Edits to a minibinder against a Flavobacteriaceae O-methyltransferase

Target, an O-methyltransferase from Flavobacteriaceae: MNIELKKAFLALYDTFKKEDAQKTNRLDKWRNIEPESAEFLSLLVKTKQAKRILELGTSNGFSTIWLAEAVSHHHGEIISIDIERERTNKAFENLKQFNLQSYVELLTYDAGQYLADTSLDFDLILLDAERSYYTGYWKNLERLLDQTESSLLVVDNVISHEAEVEEFINGIDENKFKKVILPIGAGLLLVSKQ

Starting binder: SDEELKKAFIDAVLNYGGNPSKDKKEAIEELTRKIKVLKEVLEDMGEDLDEDEKKILKRMIKFLEKKLEEVEEEEDDDD

Structure prediction before any mutation:
């Protein structure tokens, strides 16, 4: 990513942090991924040359613009899902601002239902949705990770919100999957088939 | 090859925070291999990476180098 584009992404992050500071209800906040975590995701996407990415939890598209810029280097694609139309609409506006909308399919849809229904293969799955649902997603995430040799699951906020994700993480069978927590941003869990 | 380097990189990342082998010699070999892979990614793919992505790799390398020093010094820490 060139330096001028990155400055624009970081300025957008700062704007969203200021908007969040004006809100008292957690559910009204964007709660974007930390820029350091977004940079690491970009590194993963580029080194894997990920062709298809699933993002669970679009919010206002902050992580989505980082992923889209990363896949633009090798013509990958992203499916990004949020339950709220207002959020997917905002994400589209932000993607269009940077001419990245062509890399992304935005769906206003239930993430659990999408995981159950999809027959696609994903090289990388970013889980950044409502953490209370993660344990329920595992059956279908497990299927998606098992059906390919190289699929990678990345889960945000696993250090900052450890208690909320502990059951999910402990439920991942270490005999079948490698799992590692990286102290990057708010904590990133990586999961891959053994 | 590029495919082999990509697989080695993902493996090194997936084992980044893992406990090294309790056998000192094996732990040194494991950490050395991971450091080598991360350095190769930085060298071979550096044109595709921006400065902040390179900083992340360099920080991961530095962390593993510190762990390697700690493992090499374990018996010498009794000095």

All structures and binding outcomes here come from computation, not measurement.

1. L49->A + R59->E. By the model's reckoning, this candidate is a weaker binder than the parent sequence, here the starting binder. Loop residue L49 rests on target L43, and R59 in helix 3 forms a salt bridge with target E36. Alanine shortens the hydrophobic contact, and glutamate would face a like charge. Either could explain why the candidate finds no reliable placement. Both edits are dropped.

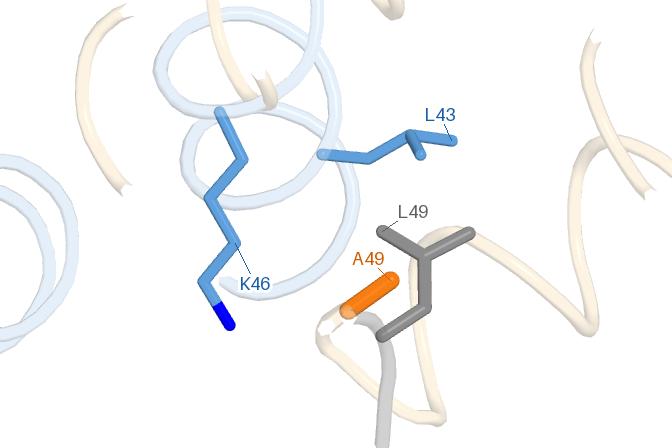
L49->A near target L43 and K46, overlaid on the parent pose, with the old side chain gray, the new one orange and target residues blue. Each close-up shows one of several predicted models, with close polar atoms joined by dashes; the description keeps to bonds found in a majority of the models.

2. R59->I. Put simply, this edit is predicted to make the binder stick less tightly. Isoleucine cannot pair with target E36, and again the binding position is uncertain. Changing R59 alone is enough to cause this, suggesting that its positive charge helps locate helix 3. R59 stays.

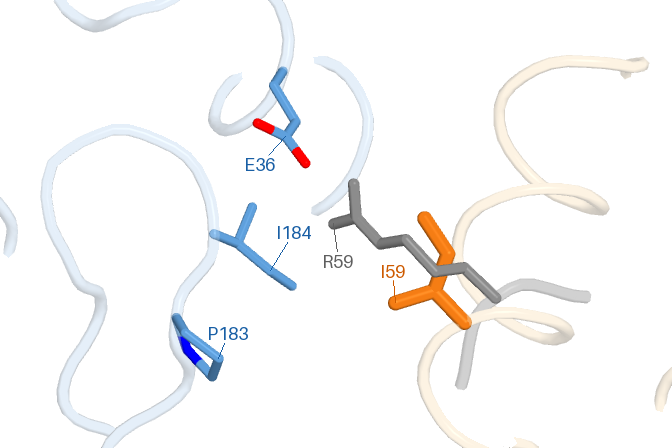
R59->I with target E36, P183 and I184.

3. V41->R. Flag on this edit: a predicted loss of affinity. In helix 2, V41 only grazes target T47, whereas arginine lies against it. The added contact does not explain the loss, though a long, charged side chain may fit poorly where a compact hydrophobic one sat. The parent sequence stands.

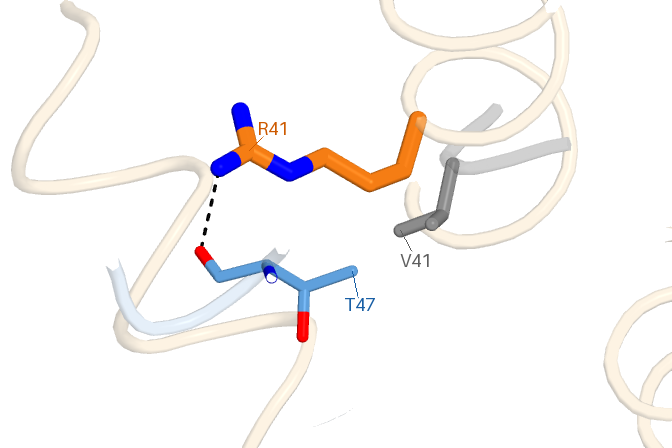
V41->R beside target T47.

4. V13->S + D48->F. With this pair, the binder is expected to bind less readily. V13 in helix 1 lightly touches target F40, V180, L182 and L190; serine brushes only the two leucines. D48 in helix 2 makes a backbone hydrogen bond to target K46, which phenylalanine merely skims. A hydroxyl facing a hydrophobic patch and a lost hydrogen bond are both plausible costs, and this candidate cannot separate them. Neither edit is kept.

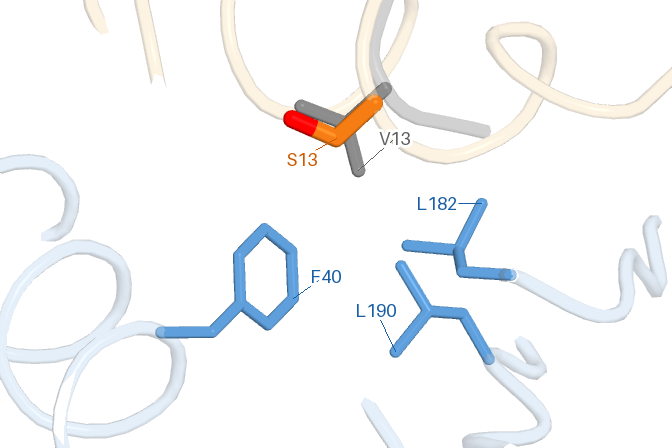
V13->S with target F40, L182 and L190.

5. F9->L + L49->P. If these are introduced, the predicted verdict for binding is impairment. The binder adopts a different pose. Position 9 in helix 1 moves from target T47 to F40 and L43, while position 49 leaves target L43 and just reaches N2 and I3. The smaller leucine or the backbone restriction of proline could be responsible. Both edits are discarded.

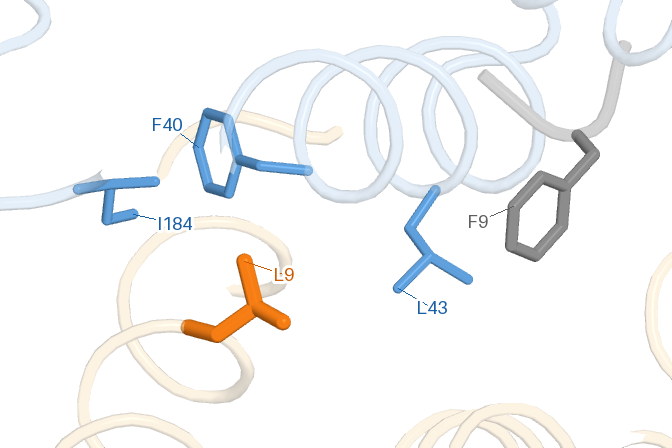
F9->L with target F40, L43 and I184, the old binder overlaid on the new pose.

6. L57->N. The model rates this candidate a weaker binder than the parent sequence. L57 in helix 3 packs against target L43, while asparagine holds no lasting contact with the target. A polar amide is probably a poor neighbor for that leucine, and it is also less suited to a helix. L57 stays.

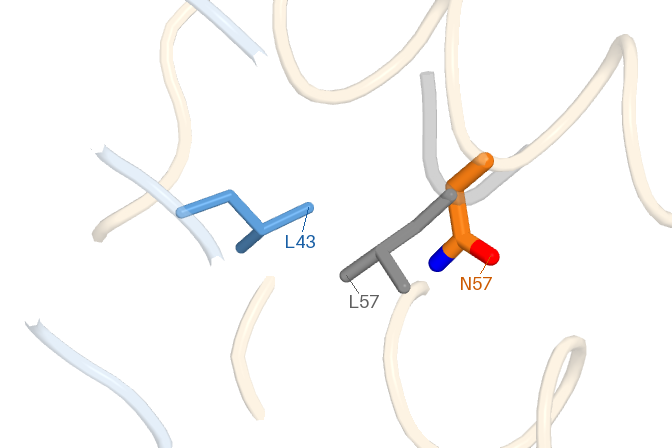
L57->N beside target L43.

7. E53->T. In short, this edit is expected to loosen the binder's hold. E53 in helix 3 hydrogen-bonds to target S42, lies against L43 and K46, and forms a salt bridge with K46. Threonine trades all this for a hydrogen bond to target E39. Elsewhere, binder V13 and I56 gain packing on target F40 and E36, but binder L14, M45 and L49 lose theirs on K178, T47 and L43. Threonine seems too short to span the original partners, and the edit is dropped.

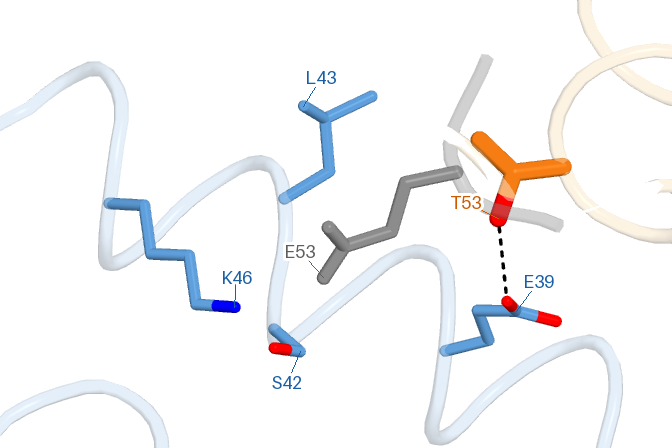
E53->T with target E39, S42, L43 and K46.

8. D50->T. Flag on this edit: a possible affinity loss in the model. Loop residue D50 forms a salt bridge with target K6, while threonine instead rests on target M1. Contact with the end of the target chain apparently does not repay the lost charge pair. D50 stays.

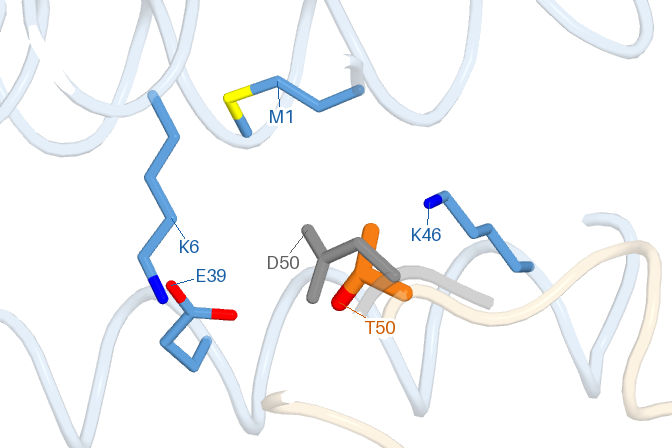
D50->T with target M1, K6, E39 and K46.

9. E53->Q. Carrying this edit, the binder is predicted to bind about as before. Glutamine gives up the salt bridge but hydrogen-bonds to target S42 and K46 and still covers L43. Set beside the threonine result, this suggests that reach and hydrogen bonding matter more here than charge. With no clear gain, the parent sequence keeps E53.

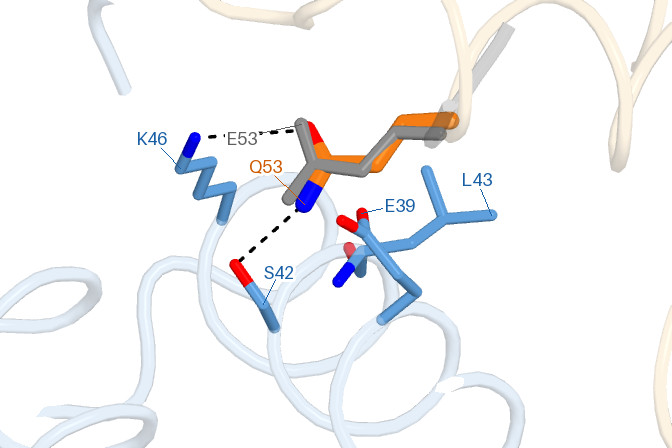
E53->Q with target E39, S42, L43 and K46.

10. D52->H. If this is introduced, the computed verdict is impaired binding. D52 in helix 3 forms a salt bridge with target K6 while sitting against the like-charged E39. Histidine removes that repulsion, touches both residues and hydrogen-bonds to K6. The salt bridge appears to be worth more than the relief, echoing the result at D50. The edit is not kept.

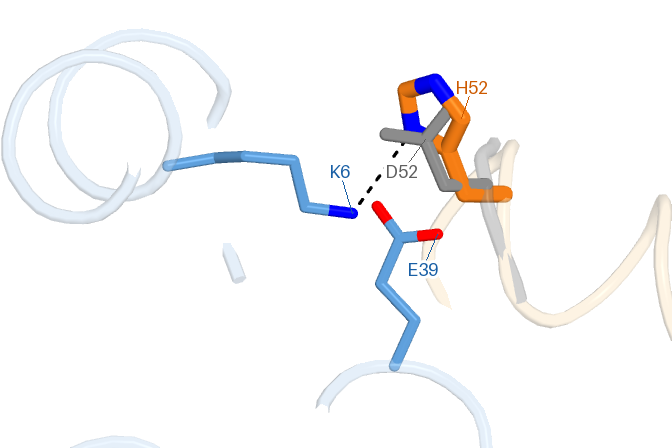
D52->H with target K6 and E39.

11. M60->F. By the model's reckoning, this candidate is a stronger binder than the parent sequence. M60 in helix 3 hardly reaches target F40, whereas phenylalanine packs against both F40 and I184. Binder E53 also settles against target S42, although binder L57 loses its packing on L43. The broad, rigid ring probably covers this hydrophobic patch better than flexible methionine. This candidate becomes the parent sequence.

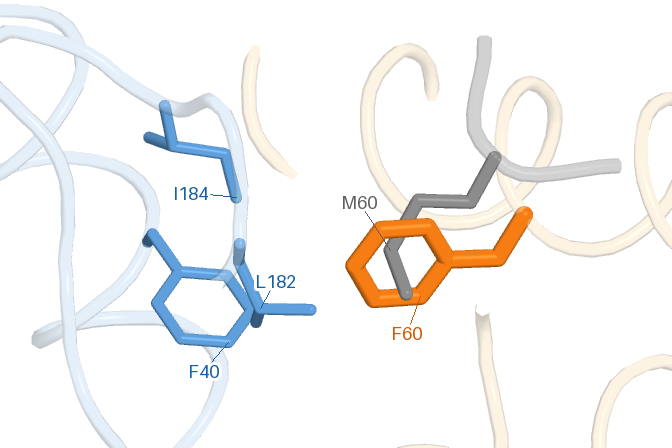
M60->F with target F40, L182 and I184.

12. M45->N. Put simply, this edit is predicted to make the binder stick far less tightly. M45 in helix 2 lies on target T47, and asparagine keeps no stable contact. Binder K6 and L14 lose packing on target K48 and K178, and binder D48 loses its backbone hydrogen bond to K46. New contacts from binder F9, I10 and F60 to target L43, T47 and L182 do not compensate. Such widespread change suggests that the long nonpolar methionine helps seat the surrounding interface. M45 stays.

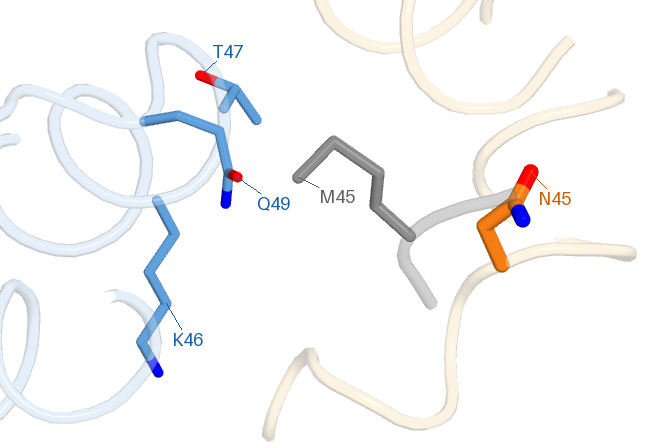
M45->N with target K46, T47 and Q49.

13. N15->K + E53->I. Flag on this pair: a large predicted loss of affinity. In the parent sequence, N15 in helix 1 hydrogen-bonds to target K178, and E53 engages target S42, L43 and K46. The candidate has no dependable pose. Lysine would bring positive charge near K178, and isoleucine, branched like threonine, cannot make side-chain hydrogen bonds. Either may contribute, and both edits are dropped.

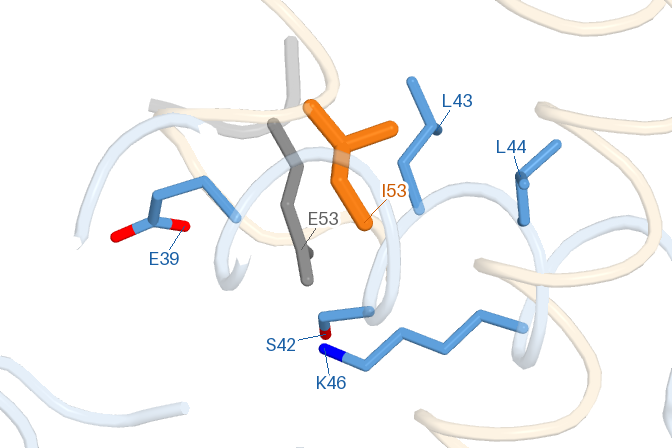
E53->I with target E39, S42, L43, L44 and K46, overlaid on the parent pose.

14. K6->R. With this edit, the binder is expected to bind more readily. The binder's K6, in helix 1, lies against target K48 and Q49. Arginine keeps Q49 and exchanges K48 for T47, while binder F9 gains packing on target L43. Since the charge is unchanged, the benefit may come from the broader guanidinium group fitting the end of this target helix. The edit joins M60->F in the parent sequence.

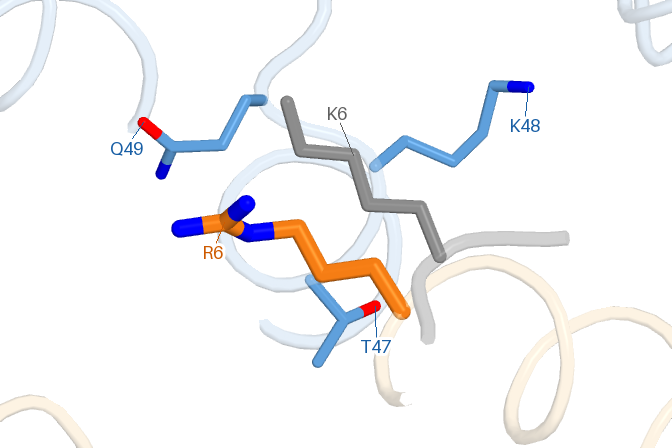
Binder K6->R with target T47, K48 and Q49.

15. V13->L + D48->E. If these are introduced, the predicted verdict for binding is improvement. Leucine turns the glancing contacts of V13 into real packing on target F40, and glutamate preserves the backbone hydrogen bond to target K46. The contacts point toward leucine's extra reach, but neither edit is tried alone, so the credit cannot be assigned. Both are carried forward.

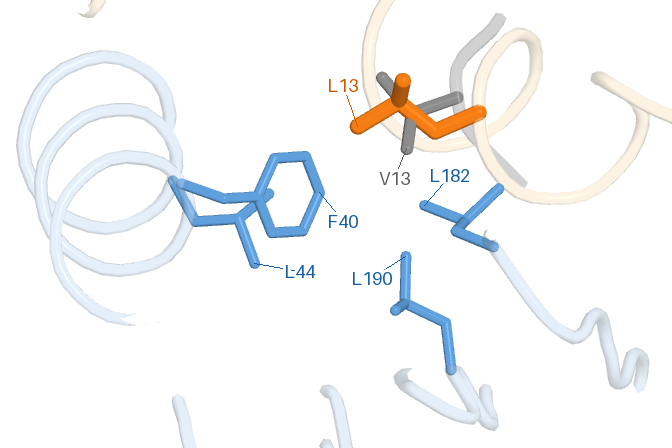
V13->L with target F40, L44, L182 and L190.

The best design overall carries K6->R + V13->L + D48->E + M60->F. It is predicted to bind far better than the starting binder, with a confidently modelled interface.

Final binder: SDEELRKAFIDALLNYGGNPSKDKKEAIEELTRKIKVLKEVLEDMGEELDEDEKKILKRFIKFLEKKLEEVEEEEDDDD

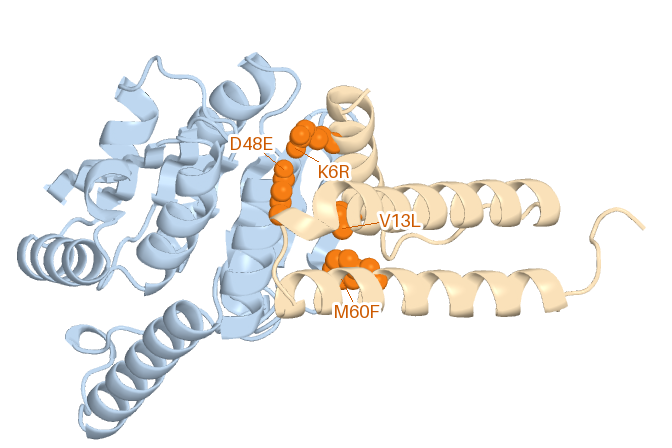
The final complex, with the target pale blue, the binder pale orange and side chains that differ from the start as orange spheres.

The predictions favor hydrophobic coverage of the target helix bearing F40, L43 and T47. Binder L13, I56 and F60 surround F40, with the ring of F60 extending to I184. Binder F9, L49 and I56 cover L43, while F9 and M45 cover T47. Binder I10, L14 and Y16 extend the interface onto target strand residues L152, L190 and L182, though these binder positions are never varied.

Around this center, the predictions favor matched polar groups: acids at binder 50 and 52 for target K6, and arginine at 59 for E36 and the backbone of P183. Arginine at binder 6 hydrogen-bonds to the backbone of target T47. Position 53 suits glutamate or glutamine, long enough to reach target S42 and K46. Binder E48 keeps a backbone hydrogen bond to K46, and the unvaried D11 pairs with target K178.

They disfavor small polar residues at binder 45 and 57, arginine at 41, short branched residues at 53, and removing the charge at 50, 52 or 59. An added contact is not enough in itself: the modelled gains come with better-fitting side chains that leave these charge pairs intact.